The target is a Mg-dependent DNase from Spirochaetota, possibly a single domain of it: MNFFDTHAHIGLIYDDPIEQLRVIQQAKQAGVTRIISINNSLMDFQKVYATLKSVSGIYHAVGVAPSEVTNPGPDWINTIEKSLSLPNVVAVGETGLDYYKQFGDKRSQIELFITQLEIAQKYNKPVIIHNRDAGKDIYDVLTERLPDAGAIFHCYSEDAAYAKKMS

The starting design is an 87-residue minibinder: MSDEDTMIAIKFKLNGKTVIMLFPGNEENGFDVALLEELVEDVEDLTNAEVVELFKKNKDKVIEHIRKFFGDPDADIEIIEIKVVPQ

Folding the sequences together gives this model.
Amino acid sequence: MNFFDTHAHIGLIYDDPIEQLRVIQQAKQAGVTRIISINNSLMDFQKVYATLKSVSGIYHAVGVAPSEVTNPGPDWINTIEKSLSLPNVVAVGETGLDYYKQFGDKRSQIELFITQLEIAQKYNKPVIIHNRDAGKDIYDVLTERLPDAGAIFHCYSEDAAYAKKMS
Amino acid sequence: MSDEDTMIAIKFKLNGKTVIMLFPGNEENGFDVALLEELVEDVEDLTNAEVVELFKKNKDKVIEHIRKFFGDPDADIEIIEIKVVPQ
Repeated sequence: MNFFDTHAHIGLIYDDPIEQLRVIQQAKQAGVTRIISINNSLMDFQKVYATLKSVSGIYHAVGVAPSEVTNPGPDWINTIEKSLSLPNVVAVGETGLDYYKQFGDKRSQIELFITQLEIAQKYNKPVIIHNRDAGKDIYDVLTERLPDAGAIFHCYSEDAAYAKKMS
Repeated sequence: MSDEDTMIAIKFKLNGKTVIMLFPGNEENGFDVALLEELVEDVEDLTNAEVVELFKKNKDKVIEHIRKFFGDPDADIEIIEIKVVPQ
């Protein structure tokens, strides 16, 4: 997995194009030369991509996060697949499991996650994984379906399952 | 670059395939803090560079904590690289 070996930066979702550009300029001034834009929904991906597609050093992930499990969009699989052919779209994500916020039900989240792992494998793209309180189920899925291009976990300090194990 | 502008990256093989875990570093209730508390008495003043050096010296403990993160004490984990990366 070559993209993240030298320069990895996970960007936040921003509503205002002026704020998006300001944060990018601040990151570049701090020496960050490559930024991955990560969004929770396909609507946010399409909006941010339209704004930032010509900005140097900006790369994009496309996917449906667990927060969107009940409303991924009517043609979300095809939208992801088409988006992966766009310039600088380099990963499937954010996807994964979140058992802290009770988004939909676990079965629906797992199905959403597995489908995106299959898309990532099909297009030889890495996956960016969200995990909150779901580490065992994430692992069980990944033992069978980890894409050959690999995976990136953004680990939050508020992972309650991990904190319980360490207390 | 200040610690607030960096993350810690742990690159490893999980059952032969590449995974990268990214942490913001020095956060109180995170994976990295729990591991650090086993390694040093005073976690609060460590830079991300110092944390990476501690992790490199203690790879067996890093593997143990990744196994706990995934809930599998027998997970097949091989550490490839631990480094500071830009946020």

The binder's second strand pairs with the target's backbone at Ala151, Phe153 and Cys155, while neighbouring side chains reach the helix bearing Tyr139. All structures and outcomes here are a model's predictions, not laboratory measurements.

Each variant is made from the best design so far, the template, and compared with it. Residues numbered above 87 are the target's; the rest are the binder's unless stated otherwise.

## Swaps across the sheet

What does L14F/I20V/K83R, one substitution per strand, do? The model finds it about as likely to bind, so the template stays. Phe14 leaves Tyr139 for Leu146, Val20 keeps its backbone pairing and adds Ile152, and Arg83 makes no lasting contact. The pose shifts and other contacts loosen, perhaps offsetting the gains.

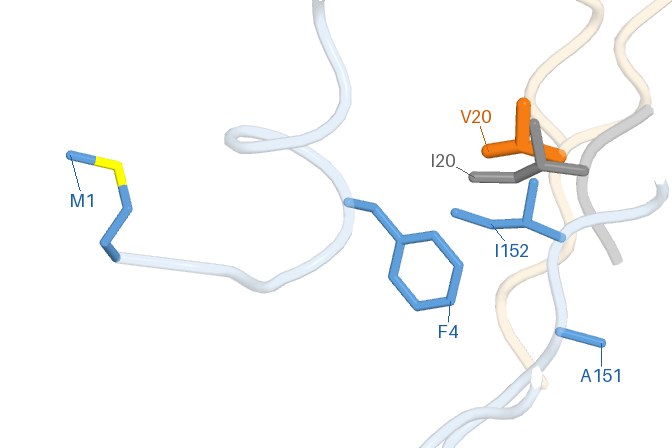
I20V beside target Phe4, Ala151 and Ile152, with the old side chain gray, the new one orange and target residues blue. Here and below, any dashes link polar atoms that lie close in one sampled model; the description keeps to bonds found in a majority of the models.

## An amide on the pairing strand

How does V19Q/F31I fare? It is far less likely to bind, by the model. Gln19 keeps valine's contact with Phe153, reaches Leu146 and hydrogen-bonds to Ala151, but Thr18 loses its backbone bond there. In the first helix, Ile31 gives up phenylalanine's packing against Tyr162. Either that loss or a polar group in greasy surroundings could be responsible.

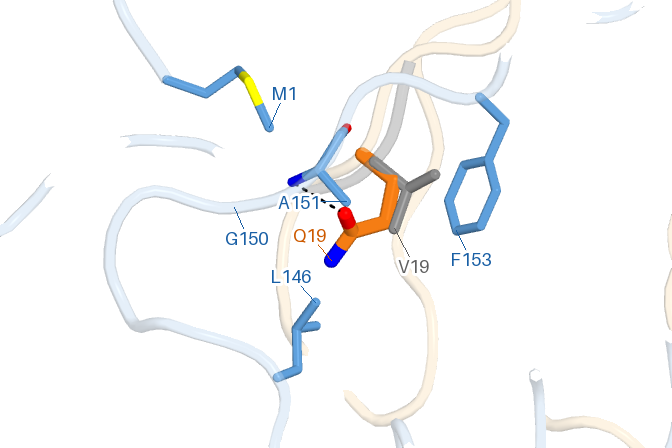
V19Q with target Leu146, Ala151 and Phe153.

## Moving a leucine

What about N15L/L22A? This variant is more likely to bind, by the model, and becomes the template. Loop residue Asn15 only grazed Tyr139 and Thr143; leucine settles against both, plus Leu142 and Leu146, plausibly covering a hydrophobic patch. Ala22 gives up Ile152 but keeps the backbone bonds to Phe153 and Cys155. Neither substitution is tested alone.

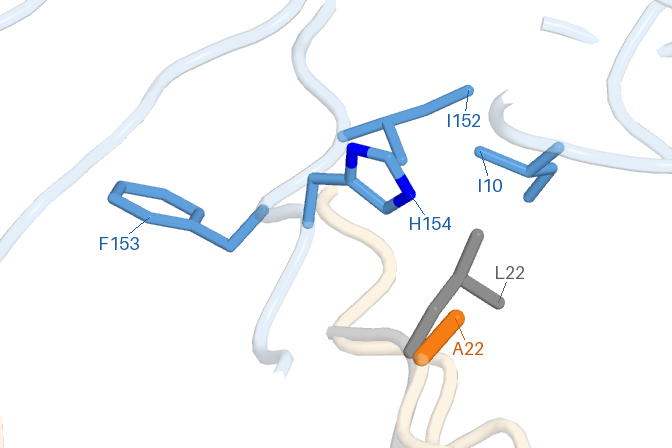
L22A near target Ile152, Phe153 and His154.

## Similar side chains

Are the conservative substitutions K17R/I20L/E28Q interchangeable with the originals? Predicted binding becomes far less likely, and the model cannot place the binder reliably. In the template, Lys17 hydrogen-bonds to Leu146's backbone and forms a salt bridge with Asp148, Ile20 rests on target Phe4, and Glu28 hardly reaches Ser157. Arginine and leucine preserve charge and greasiness, so shape may matter.

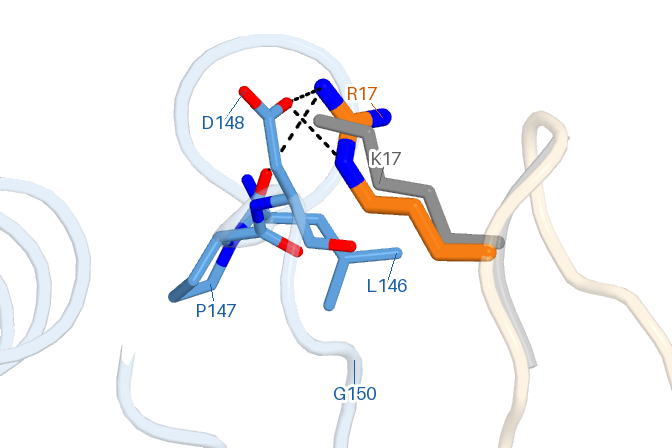
K17R beside target Leu146, Pro147 and Asp148.

## Rearranging charges

Where does K17Y/P24D/E28I lead? To a variant the model considers far less likely to bind, with no dependable pose. Tyrosine cannot form lysine's salt bridge, and aspartate replaces the loop proline that lay against Tyr156. These seem likelier causes than the peripheral Glu28.

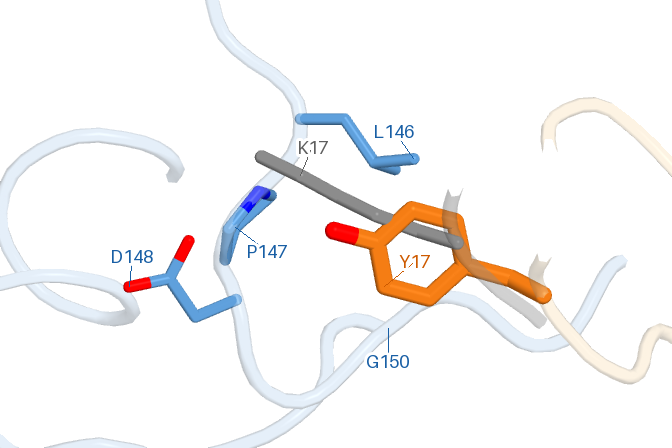
K17Y with target Leu146, Asp148 and Gly150.

## Rings on the strands

What happens with E4Q/L14H/V19W? The predicted chance of binding falls sharply, and the binder's position becomes uncertain. Glu4 had no regular contact, but Leu14 touched Tyr139, and Val19 sat against Ala151 and Phe153. Tryptophan may crowd that space, while histidine adds polarity.

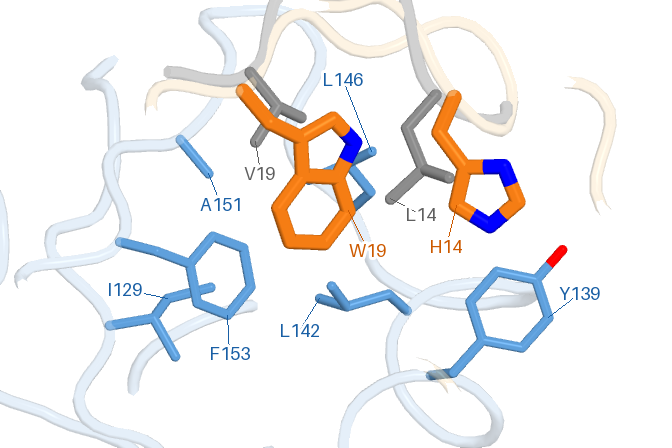
V19W and L14H, laid onto the template's pose, near target Tyr139, Leu146 and Phe153.

## A charge reversal

Does M1Q/E81K change anything? The variant is about equally likely to bind, by the model, and is set aside. Gln1 loses a faint contact with target Ala30. On the third strand, Lys81 removes a like-charge pairing with target Asp5 and touches target Phe4, suggesting that this repulsion costs little.

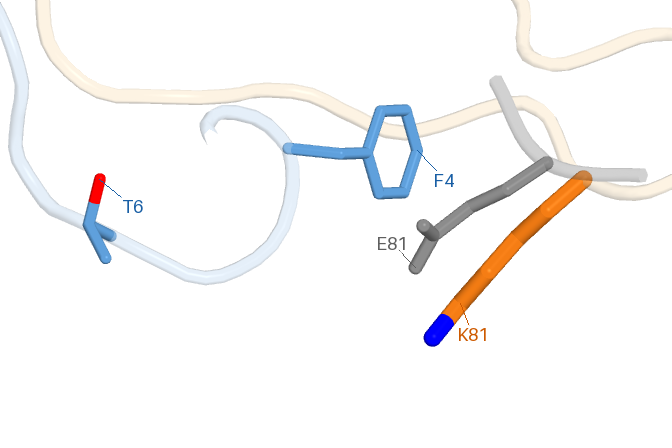
E81K beside target Phe4 and Thr6.

## Isoleucine and proline

And K17I/E81P? The model rates it far less likely to bind and finds no convincing arrangement. Isoleucine cannot supply Lys17's polar links to Leu146 and Asp148. Proline removes the charge near target Asp5 but also a backbone hydrogen-bond donor, which could disturb the binder's sheet.

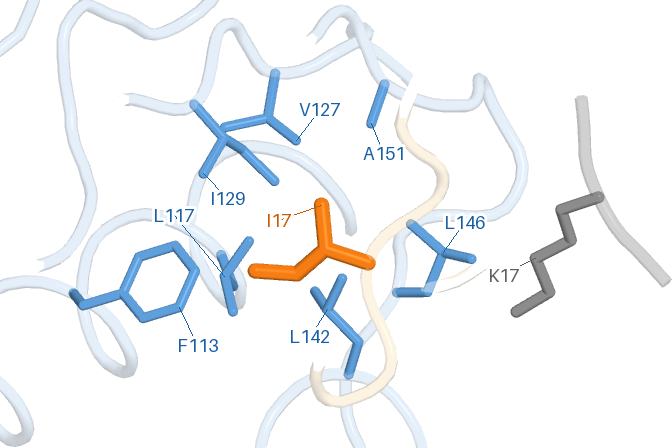
K17I, laid onto the template's pose, among target Ile129, Leu142, Leu146 and Ala151.

## Two phenylalanines

What comes of F23Y/F70M? Binding is far less likely in the prediction, and no pose is trustworthy. Phe23 lay against Cys155, while Phe70, on the third helix, touched Tyr139 and Phe153. An added hydroxyl or a flexible methionine may suit these nonpolar contacts poorly.

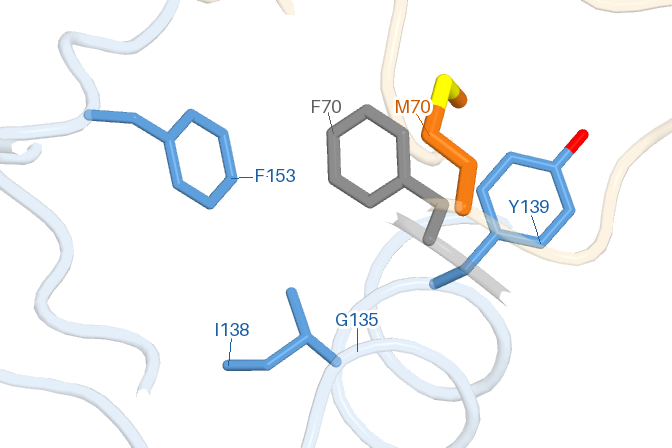
F70M, laid onto the template's pose, with target Ile138, Tyr139 and Phe153.

## Around the third helix

How does the model judge F70N/G71W/A75M/K83R? As far less likely to bind, with the docking unresolved. Asparagine removes Phe70's hydrophobic surface, and bulkier residues replace loop Gly71, near Lys136, and Ala75, against Tyr139. Lys83 only brushed target Asp5, and its arginine appeared earlier without net harm, so the other three are more suspect.

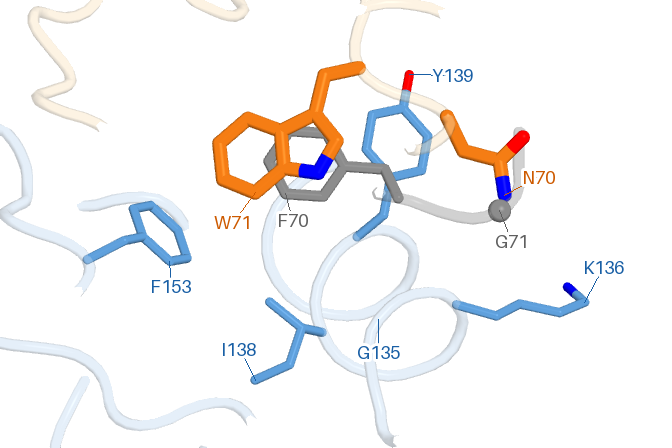
F70N and G71W near target Lys136, Tyr139 and Phe153.

## Facing Tyr139

What does L15I/F70Y/D72A bring? A much lower modelled likelihood of binding, without a settled pose. All three original residues touched Tyr139. Isoleucine branches earlier than leucine, tyrosine adds a polar tip, and alanine shortens the loop side chain; any could spoil the fit.

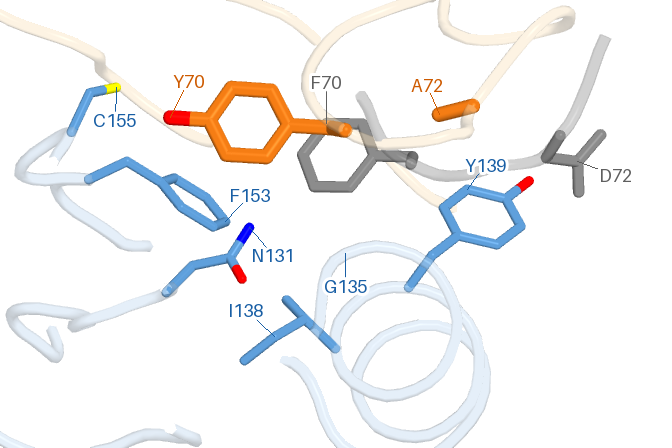
F70Y and D72A with target Asn131, Tyr139 and Phe153.

## The strand's end and its loop

How about A22L/P24S/E27K/I63K? It is less likely to bind, by the model. Leu22 regains Ile152, but Ser24 loses Tyr156 and Lys27 abandons glutamate's hydrogen bonds to Ser157, probably because lysine cannot accept them. Position 63 stays clear of the target. These loop losses could explain the decline.

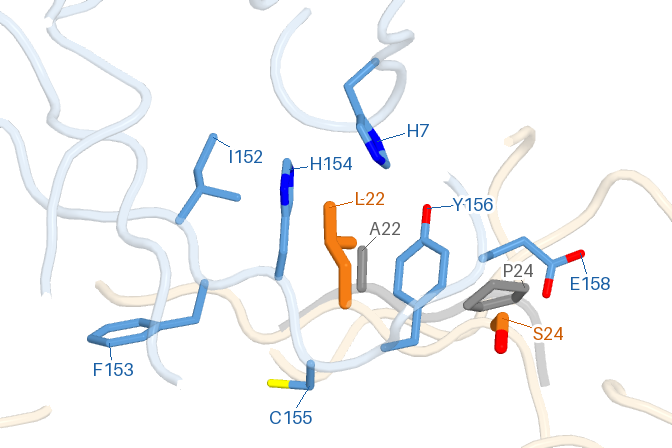
A22L and P24S beside target Ile152, Cys155 and Tyr156.

## A hydroxyl and two valines

What is the effect of L35V/F69Y/D72V? The model makes it more likely to bind, and it takes over as the template. On the third helix, Tyr69 retains phenylalanine's packing against Asn131, Phe153 and Cys155 and adds a backbone-mediated hydrogen bond with Asn131. Val72 touches Lys136 as well as Tyr139, while position 35 remains outside the interface. These gains may outweigh the loss of Thr18's bond to Ala151.

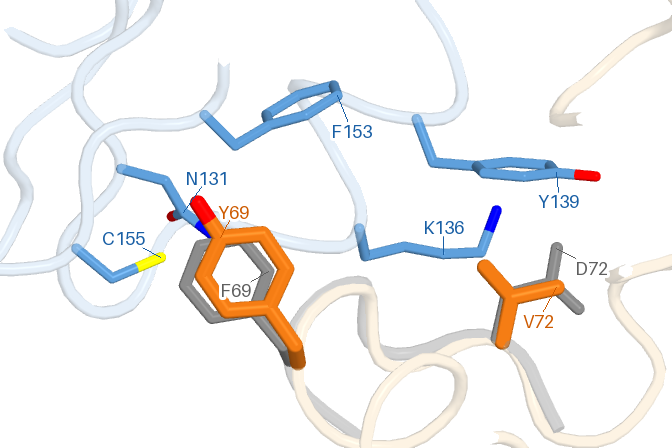
F69Y and D72V with target Asn131, Lys136 and Tyr139.

## Glycine and two leucines

Does M7G/F70L/P86L move the prediction? Hardly: binding is about as likely, and the template stands. Leu70 keeps Phe153 and the backbone bond to Lys136 but releases Tyr139. Leu86 takes over proline's contact with target Val32, and position 7 makes none. Position 70 thus seems to accept leucine's branched, nonpolar shape.

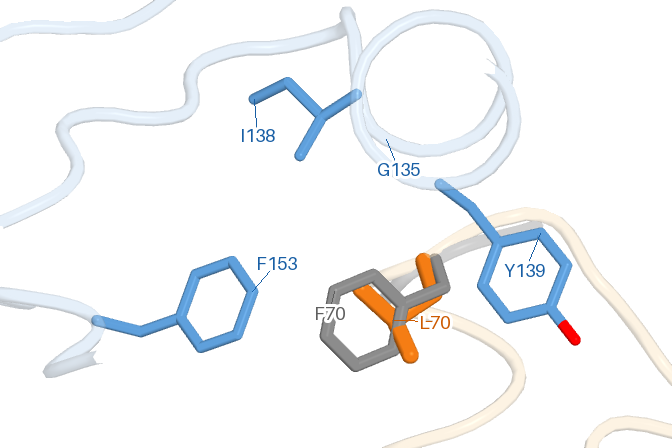
F70L beside target Ile138, Tyr139 and Phe153.

## Adjacent leucines

What follows from M21L/A22L on the pairing strand? The variant is far less likely to bind, by the model, which cannot dock it with confidence. Met21 touched Cys155, and Ala22 paired through its backbone. The starting design docked with Leu22, so simple crowding there is an incomplete explanation.

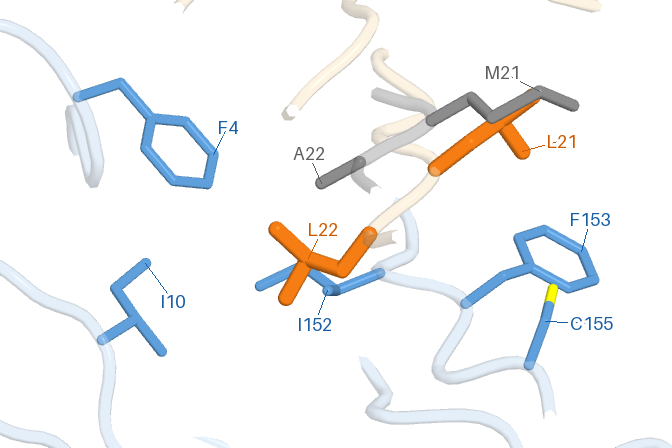
A22L and M21L near target Ile152, Phe153 and Cys155.

## Loop and strand together

How does L15Q/I20L/A22I turn out? The modelled likelihood of binding drops steeply. Gln15 hydrogen-bonds to Thr143 but relinquishes Tyr139, Leu142 and Leu146, and Leu20 loses target Phe4. Ile22 reaches target His9 and Ile10 while losing the backbone bond to Cys155. The pose shifts, and the new contacts apparently cannot compensate.

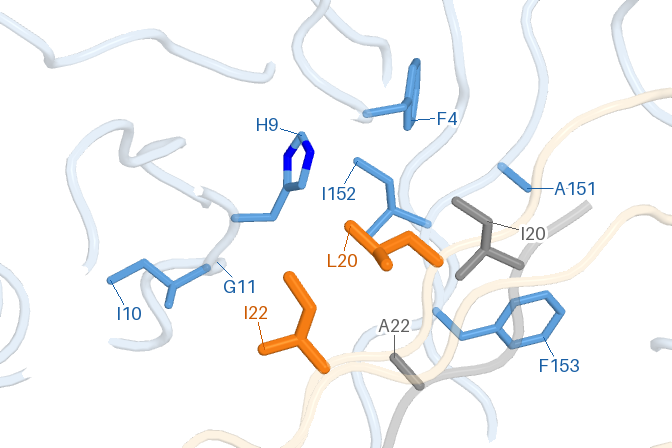
I20L and A22I with target Phe4, His9, Ile10 and Phe153.

## Substitutions across the fold

What does M7E/A9S/M21F/V43P do? It is more likely to bind, by the model, and becomes the template. On the first strand, Glu7 hydrogen-bonds to Tyr156, where methionine made no stable contact. Phe21 keeps Cys155 and adds Phe153, while positions 9 and 43 stay off the target. Thr18 also regains its bond to Ala151, though some contacts elsewhere fade. Glu7 and Phe21 are plausible contributors, but neither is isolated.

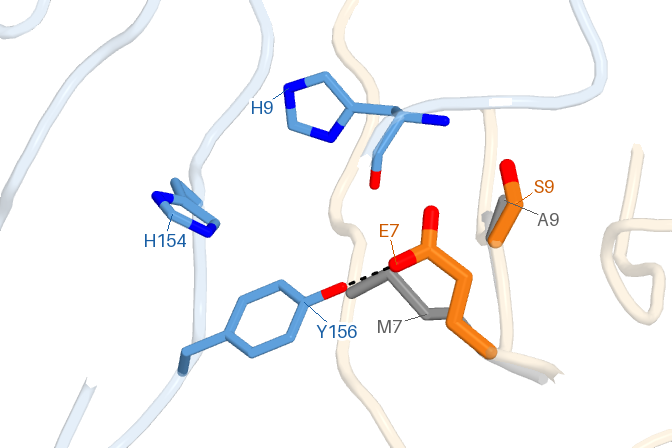
M7E and A9S near target His9, His154 and Tyr156.

## What the predictions favor

The best design carries N15L/L22A, L35V/F69Y/D72V and M7E/A9S/M21F/V43P. By the model, it is far more likely to bind than the starting design, with a confidently predicted interface.

Its sequence is: MSDEDTEISIKFKLLGKTVIFAFPGNEENGFDVAVLEELVEDPEDLTNAEVVELFKKNKDKVIEHIRKYFGVPDADIEIIEIKVVPQ

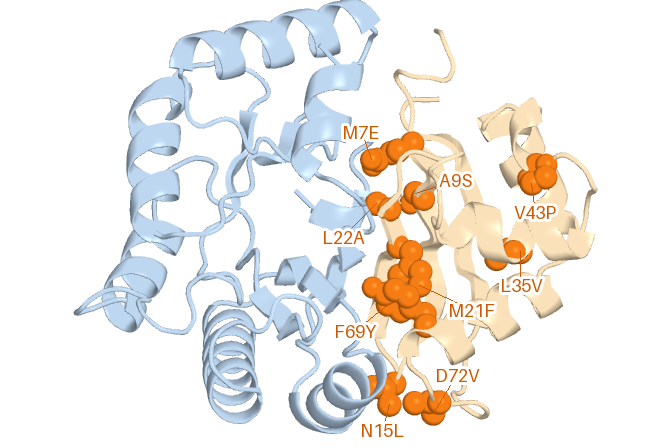
The final complex, with the target pale blue, the binder pale orange and side chains that differ from the start as orange spheres.

The predictions favor a strand whose residues 18, 20 and 22 pair with Ala151, Phe153 and Cys155. Along it, they favor valine at 19, isoleucine or valine at 20, phenylalanine at 21 and 23, and a small alanine at 22. Leu15 covers the patch from Tyr139 to Leu146, while Tyr69, phenylalanine or leucine at 70, and Val72 span Asn131, Phe153 and the target helix.

Polar contacts frame this core: Lys17 with Leu146 and Asp148, Glu7 with Tyr156, and Glu27 with Ser157. Pro24 adds packing against Tyr156.

Since substitutions always come in groups, the cautions are inferences. The predictions argue against replacing Lys17, Pro24 or Glu27, putting polar or oversized residues at 15, 19 or 70, and enlarging Ala22. Even similar side chains deserve care: isoleucine at 15, leucine at 20 or 21, and methionine at 70 appear only in variants predicted to be far less likely to bind.